# Mutating a minibinder against a Trebonia DUF4242 protein

The target was a DUF4242 domain-containing protein from Trebonia, possibly a single domain of it. Its binding site covered several strands, a neighbouring helix and nearby loops.

Target sequence: MADKITYYAIIDDSSSLEHPAGVIRRIENDEREIDEVFSRNLTWEFSSLLYSAEHGDLTNDFTVITEDEATQVIERIRAESVDPE

The 93-residue starting minibinder: SIMRLLERVERLANKVFDEYLPILKPLGTRLTMTVEVEGDSVVVYITAEYEGEEFSAQVTGKEKFSDEEIVELLRKGFERLLEKVEEARRARQ

On the target, the strands presented Arg32, Ile34, Glu36, Glu45 and Phe46, the helix carried Ser48, Leu49, Tyr51, Ser52 and His55, and the following loop held Asp57 and Thr59. The binder met this surface with its third strand, its second helix and the loop between them.

Every structure and outcome here was computed, and none was measured. Each mutant was built on and compared with the baseline, meaning the best design up to that point.

## Thr34Glu and Gly61Ala

Thr34Glu with Gly61Ala left predicted affinity about the same, so the starting design remained the baseline. These positions, on the binder's first and third strands, made no lasting target contact before or after, which probably explains the tolerance.

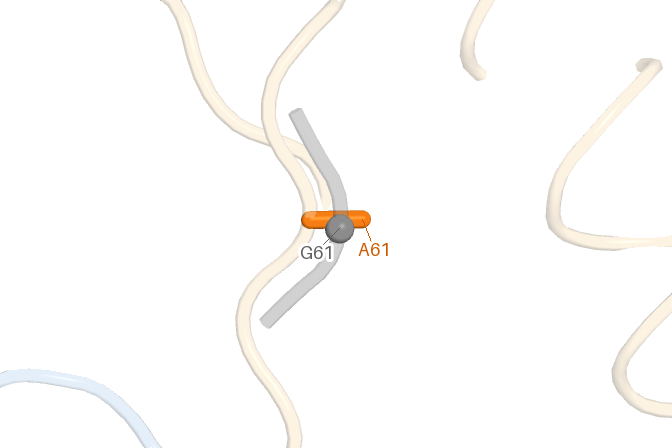
Gly61Ala is shown with no target residue near enough to draw; close-ups use gray for the old side chain, orange for the new and blue for the target. These views use one predicted model apiece and draw its polar contacts as dashes; a bond that most other predictions lack is treated as absent in the text.

## Ser56Arg and Arg80Tyr

Ser56Arg with Arg80Tyr was predicted to bind far better and became the baseline. On the binder's helix, Arg80 had formed a salt bridge with target Glu36 but sat near the like-charged target Arg32. Tyrosine kept the packing against target Ile34 and Phe46 and hydrogen-bonded to Glu36, presumably without that repulsion.

On the third strand, Arg56 retained serine's contact with target Glu45, reached target Asn41 and added backbone pairing with Phe46. Either mutation, or both, could have supplied the gain.

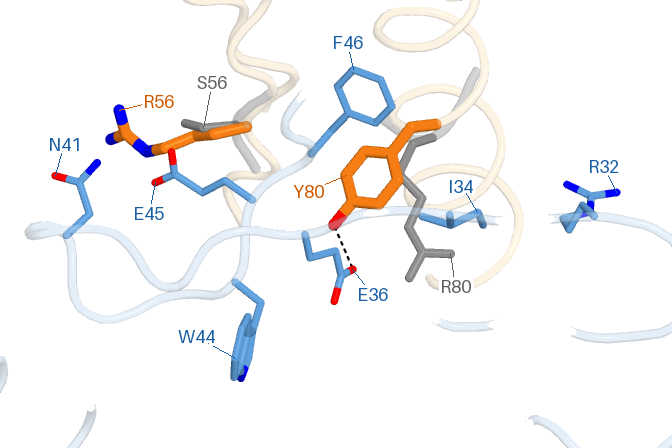
Arg80Tyr and Ser56Arg appear with target Arg32, Ile34, Glu36, Asn41, Glu45 and Phe46.

## Val59Ala and Lys84Glu

With Val59Ala and Lys84Glu, predicted affinity fell sharply, and the complex could not be modelled reliably. In the baseline, strand residue Val59 rested on target Phe46, while helix residue Lys84 paired with target Glu36. Trimming the valine may have left a cavity, and reversing the charge may have repelled Glu36.

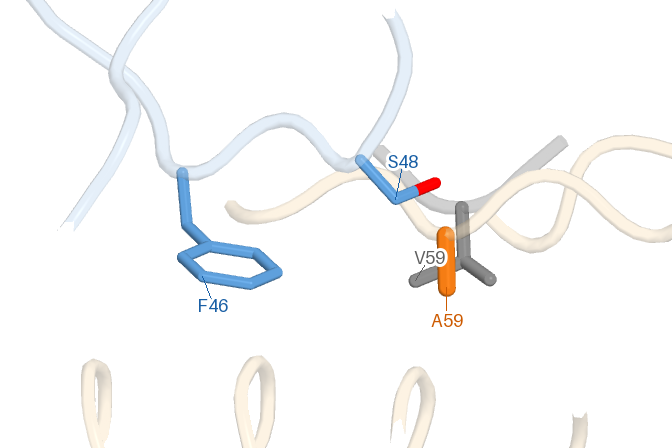
Val59Ala is shown beside target Phe46 and Ser48.

## Arg56Glu and Lys76Gln

Arg56Glu plus Lys76Gln was predicted to weaken binding greatly. Glu56 hydrogen-bonded to target Asn41 but placed a negative charge beside target Glu45. On the helix, Lys76 had touched target Phe46 and Tyr51, whereas Gln76 here touched only Phe46. Binder Lys62 also lost its hold on the target loop. Repulsion at position 56 was a plausible cause, though it was not tested alone.

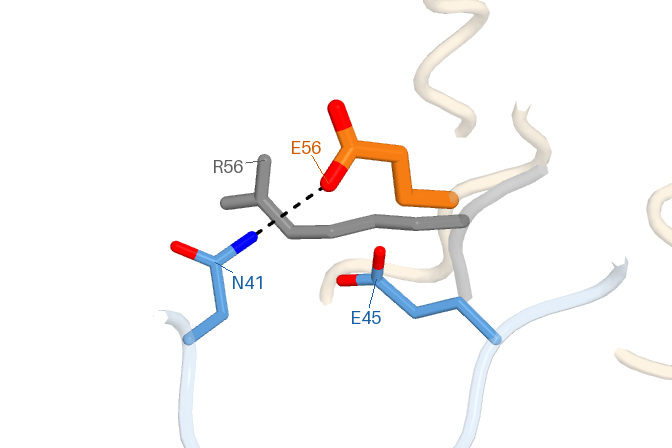
Arg56Glu is drawn with target Asn41 and Glu45.

## Gly77Leu

The Gly77Leu mutant was predicted to bind far worse. Glycine in this helix position had only grazed target Phe46. Leucine packed against the ring, but backbone hydrogen bonds disappeared between binder Arg56 and target Phe46, and between binder Gln58 and target Ser48. The added bulk probably wedged the paired strands apart.

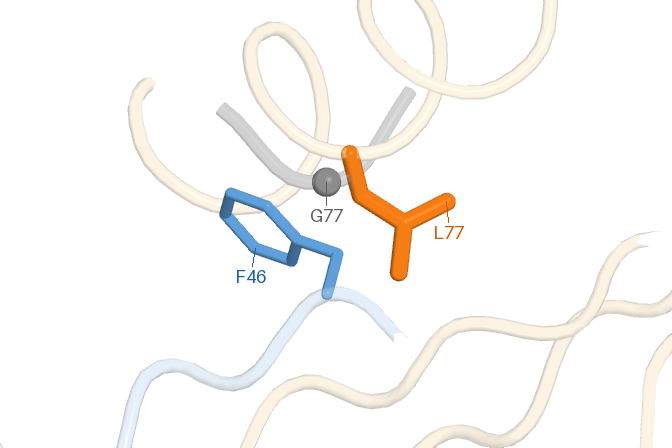
Gly77Leu appears next to target Phe46.

## Lys76Met

Predicted affinity rose with Lys76Met, and the mutation was carried forward. Methionine lay against target Phe46 and Tyr51 just as lysine had, and binder Thr60 picked up contact with target Leu49. The likely advantage was keeping a long, flexible side chain on the rings without the cost of partly burying a charge.

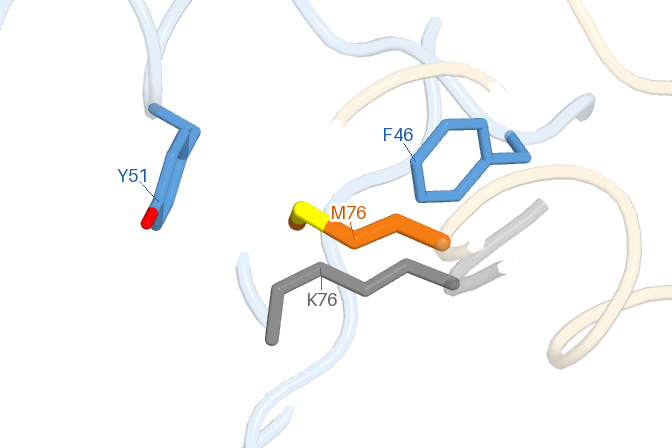
Lys76Met is shown with target Phe46 and Tyr51.

## Gly77Met and Glu83Ala

Gly77Met with Glu83Ala was predicted to impair binding severely. Met77 pressed on target Phe46, and binder Gln58 again lost its backbone bond to target Ser48. Further along the helix, alanine removed the salt bridge from Glu83 to target Arg32. The two effects could not be separated, but the resemblance to Gly77Leu suggested crowding.

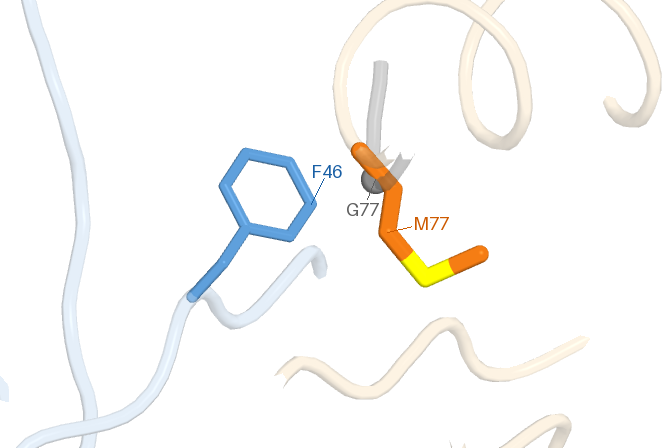
Gly77Met is drawn beside target Phe46.

## Met76Val

Met76Val lowered predicted affinity. Valine still touched target Phe46 but no longer reached target Tyr51, and the binder's Thr60 and Phe65 lost contact with target Leu49 and Asp57, respectively. Hydrophobicity alone was apparently insufficient: valine is short, and its branching near the backbone suits a helix poorly.

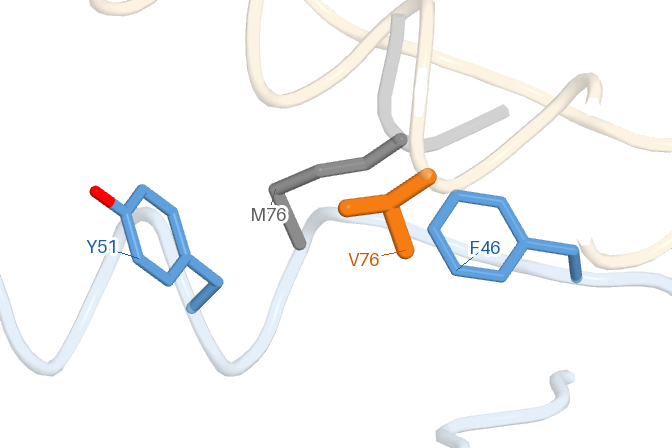
Met76Val appears with target Phe46 and Tyr51.

## Ala57Arg and Glu72Asp

The mutant carrying Ala57Arg and Glu72Asp was predicted to bind much worse, with no dependable bound arrangement. Ala57 on the strand had sat against target Phe46, where a long, charged arginine probably could not fit. Glu72 on the helix had hydrogen-bonded to target Tyr51, which the shorter aspartate might not reach.

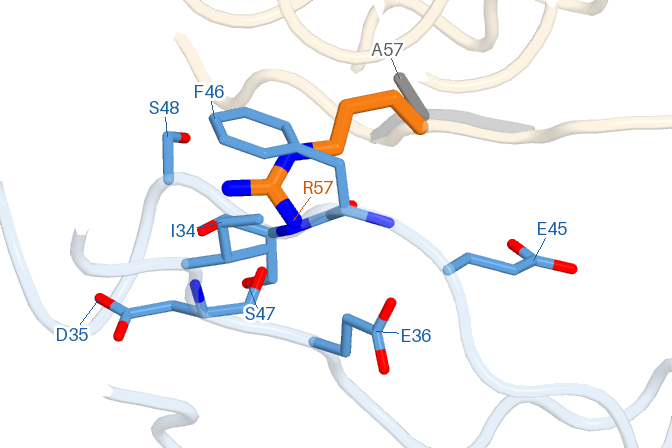
Ala57Arg is overlaid on the baseline's pose, among target residues including Ile34, Glu36, Glu45, Phe46 and Ser48.

## Gln58Trp and Tyr80Asn

Combining Gln58Trp and Tyr80Asn caused a large fall in predicted affinity. Trp58 preserved glutamine's backbone pairing and its hydrogen bond to target Glu45, while adding packing there. Asn80 still touched target Ile34 and Phe46 but lost target Glu36, and binder Arg56 lost its backbone bond to Phe46. The contacts pointed toward the missing tyrosine, without clearing the tryptophan.

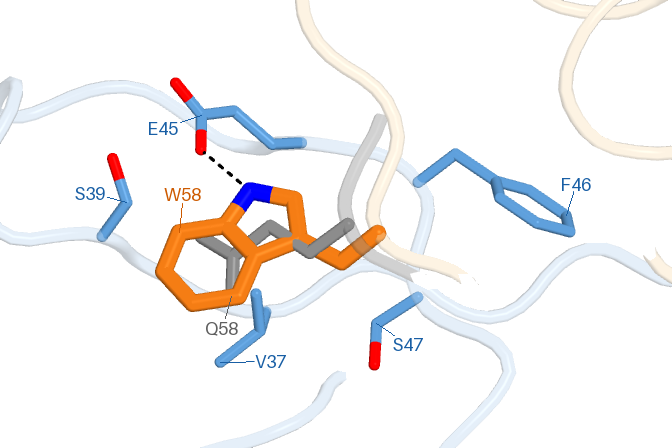
Gln58Trp is shown with target Val37, Ser39, Glu45, Phe46 and Ser47.

## Leu73Met

Leu73Met made little difference to predicted binding and was not kept. From the binder's helix, both side chains nestled against target Ser48 and Tyr51, suggesting that either medium-sized hydrophobic residue could fill the space. A new salt bridge between binder Arg56 and target Glu45 brought no evident benefit.

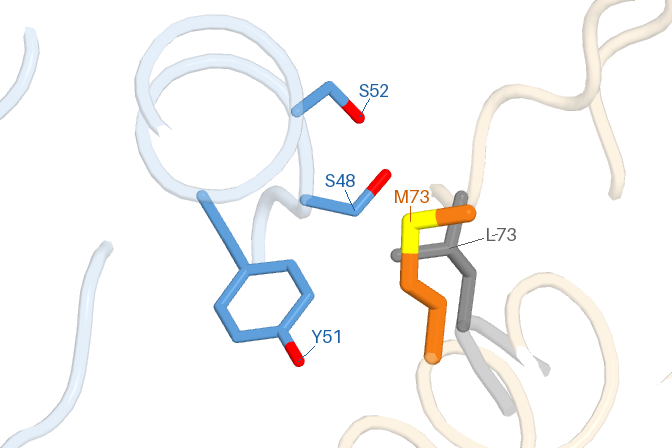
Leu73Met is drawn with target Ser48, Tyr51 and Ser52.

## Lys62Asn and Met76Glu

Together, Lys62Asn and Met76Glu were predicted to weaken binding substantially. Loop residue Lys62 had lain against target Asp57 and Thr59, whereas asparagine merely brushed that region. Glu76 lost target Tyr51 and put a carboxylate against target Phe46, probably a costly place to shed water. Contacts gained elsewhere, including binder Phe65 with target His55, did not compensate.

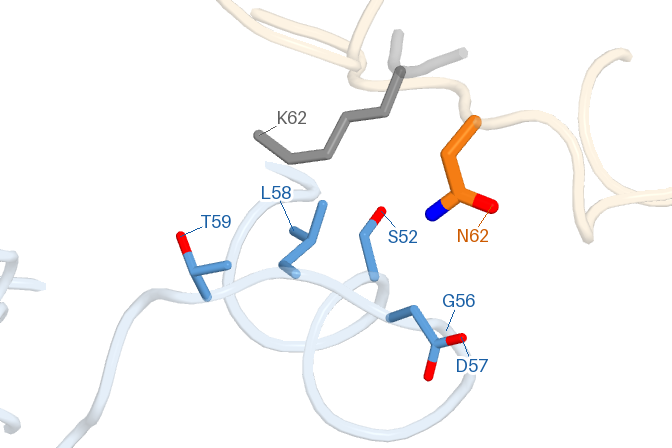
Lys62Asn appears with target Ser52, Gly56, Asp57, Leu58 and Thr59.

## Thr60His

Thr60His was predicted to impair binding. Histidine kept this strand position's backbone hydrogen bond to target Ser48 and its packing on target Leu49, so the local contacts did not explain the result. A small shift may have spread across the interface, since binder Met76 lost target Tyr51 and binder Phe65 lost target Asp57.

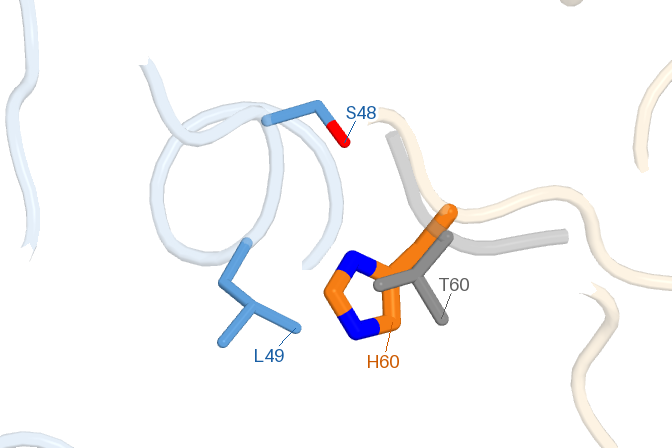
Thr60His is shown beside target Ser48 and Leu49.

## Glu69Phe and Glu83Leu

Glu69Phe with Glu83Leu was predicted to strengthen binding, and both helix mutations entered the baseline. Glu69 had made no persistent contact, but phenylalanine settled against target Tyr51, Ser52 and His55. Binder Glu72 also gained packing on Tyr51.

Leu83 exchanged a salt bridge with target Arg32 for packing against it. Broader coverage of the target helix by an aromatic ring was a reasonable explanation, although neither mutation was tried alone.

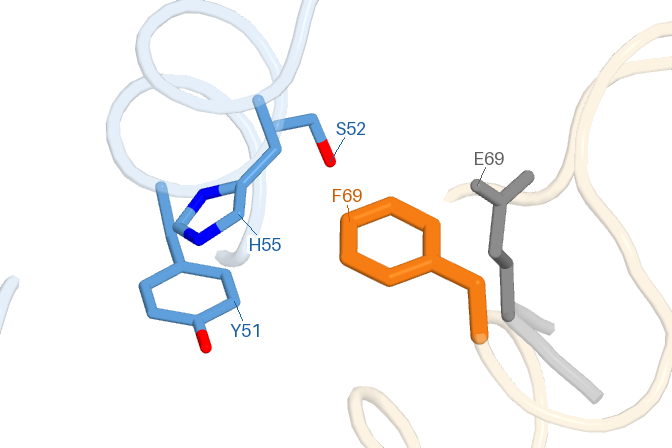
Glu69Phe is drawn with target Tyr51, Ser52 and His55.

## Leu73Met alongside Phe69 and Leu83

On the updated baseline, Leu73Met again left predicted affinity essentially unchanged, and leucine stayed. Methionine made the same contacts with target Ser48 and Tyr51. Having Phe69 one helical turn away apparently created no preference between the two.

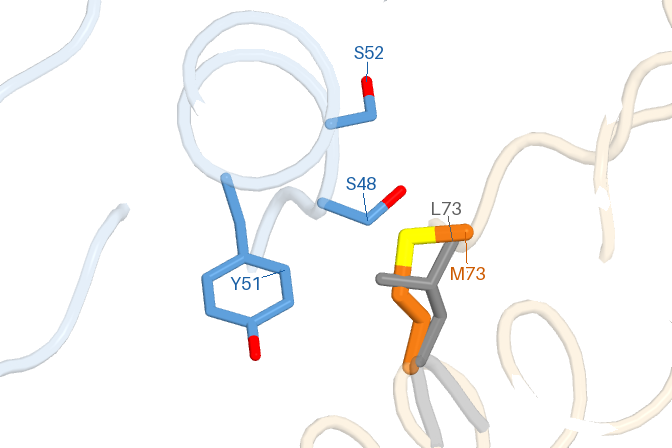
Leu73Met appears beside target Ser48, Tyr51 and Ser52.

## Lys62Ile and Phe65Leu

Predicted affinity fell with the loop mutations Lys62Ile and Phe65Leu. Isoleucine gave up lysine's salt bridge to target Asp57 and hydrogen bond to target Thr59. Leu65 kept target Ser52 but traded Asp57 for target His55.

Although the binder's backbone gained hydrogen bonding to Ser52, its Val59 came away from target Phe46, and its Phe69 from target Tyr51 and Ser52. The loop may therefore have helped position the rest of the interface.

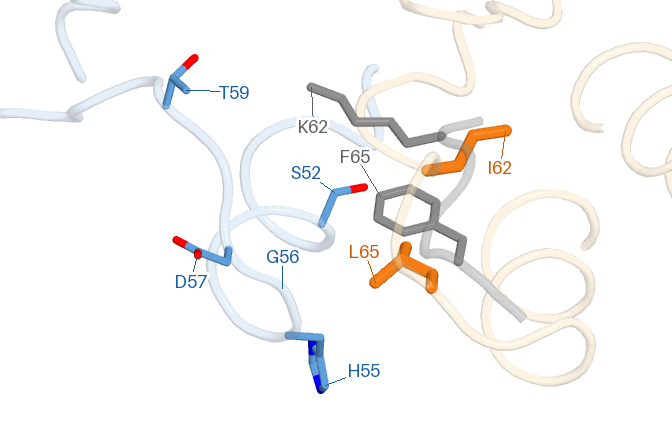
Phe65Leu and Lys62Ile are shown with target Ser52, His55, Gly56, Asp57 and Thr59.

## Leu73Ser and Tyr80Met

Leu73Ser plus Tyr80Met was predicted to bind far worse. Serine scarcely reached target Ser48 and Tyr51, where leucine had packed. Met80 retained target Ile34 and Phe46 but had no hydroxyl to offer target Glu36. The binder's Glu72 and Leu83 also lost packing, so both mutations may have loosened the helix's fit.

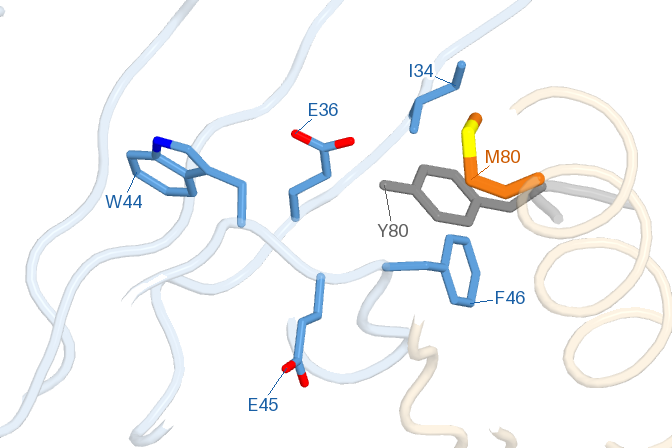
Tyr80Met is drawn with target Ile34, Glu36, Trp44, Glu45 and Phe46.

## Ala57Val and Val59Gln

A steep fall in predicted affinity followed Ala57Val with Val59Gln. Both larger side chains still touched target Phe46, and Gln59 added a hydrogen bond to target Ser48. However, binder Arg56 lost its backbone bond to Phe46, and both Arg56 and Gln58 lost interactions with target Glu45. Extra bulk around the ring probably displaced the strand.

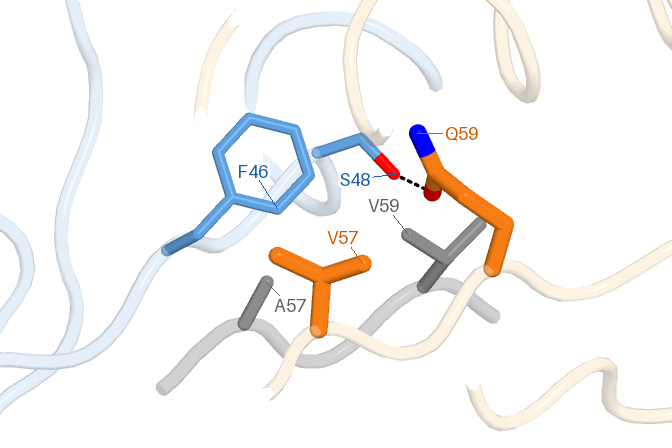
Val59Gln and Ala57Val appear with target Phe46 and Ser48.

## Met76Gln

Met76Gln was predicted to bind about as well as the baseline, which kept methionine. Glutamine here spanned target Phe46 and Tyr51, as methionine did. Taken with the lysine, valine and glutamate mutants, this suggested that reach and neutrality mattered more than hydrophobicity. It also made Arg56Glu the likelier culprit in its earlier pairing with Lys76Gln, though the background differed.

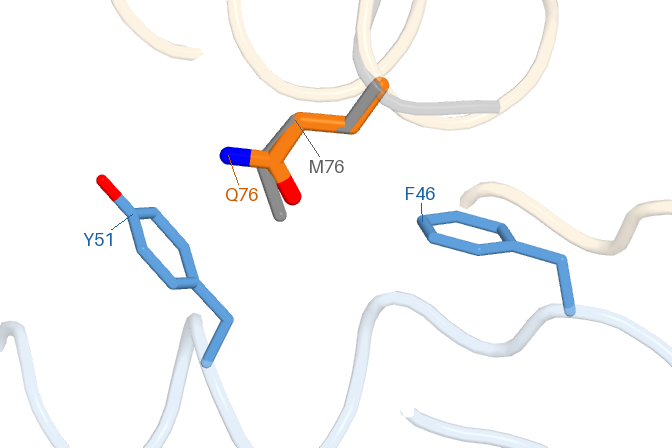
Met76Gln is shown beside target Phe46 and Tyr51.

## The final design and what the target wants

The best design combined Ser56Arg, Glu69Phe, Lys76Met, Arg80Tyr and Glu83Leu. It was predicted to bind far better than the start, with a confidently modelled interface.

Final sequence: SIMRLLERVERLANKVFDEYLPILKPLGTRLTMTVEVEGDSVVVYITAEYEGEEFRAQVTGKEKFSDEFIVELLRMGFEYLLLKVEEARRARQ

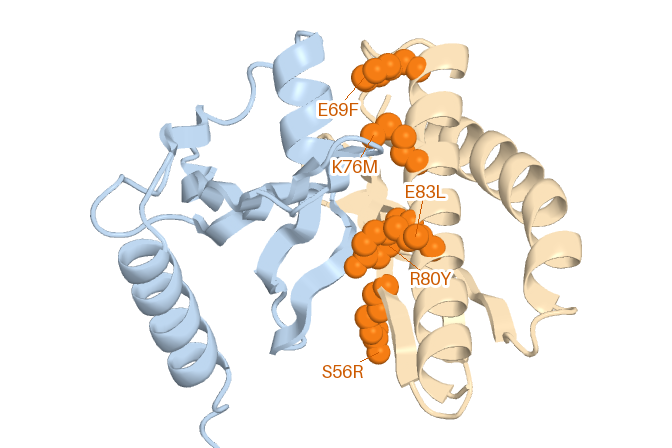
The final complex shows the target in pale blue and the binder in pale orange, with side chains that differ from the start as orange spheres.

The predictions favored a close fit around target Phe46, with binder positions 56, 58 and 60 making backbone hydrogen bonds to target Phe46 and Ser48. Compact Ala57 and Val59 lined the ring, while Gly77 appeared to leave it room.

Along the binder's helix, they favored leucine or methionine at 73 and a long, uncharged residue at 76. Evidence from paired mutations also supported Phe69 against the target helix, Tyr80 bonding to target Glu36, and Leu83 against target Arg32. Elsewhere on the binder, it supported Arg56 near target Glu45 and keeping Lys62 and Phe65 beside target Asp57.

The predictions went against bulk at binder position 77, valine at 76 and histidine at 60. Mutants that enlarged 57, shrank 59 or 73, replaced Tyr80, or put glutamate at 56, 76 or 84 also fared poorly, though each carried a second mutation. Extra side-chain contacts never made up for lost backbone pairing between the strands.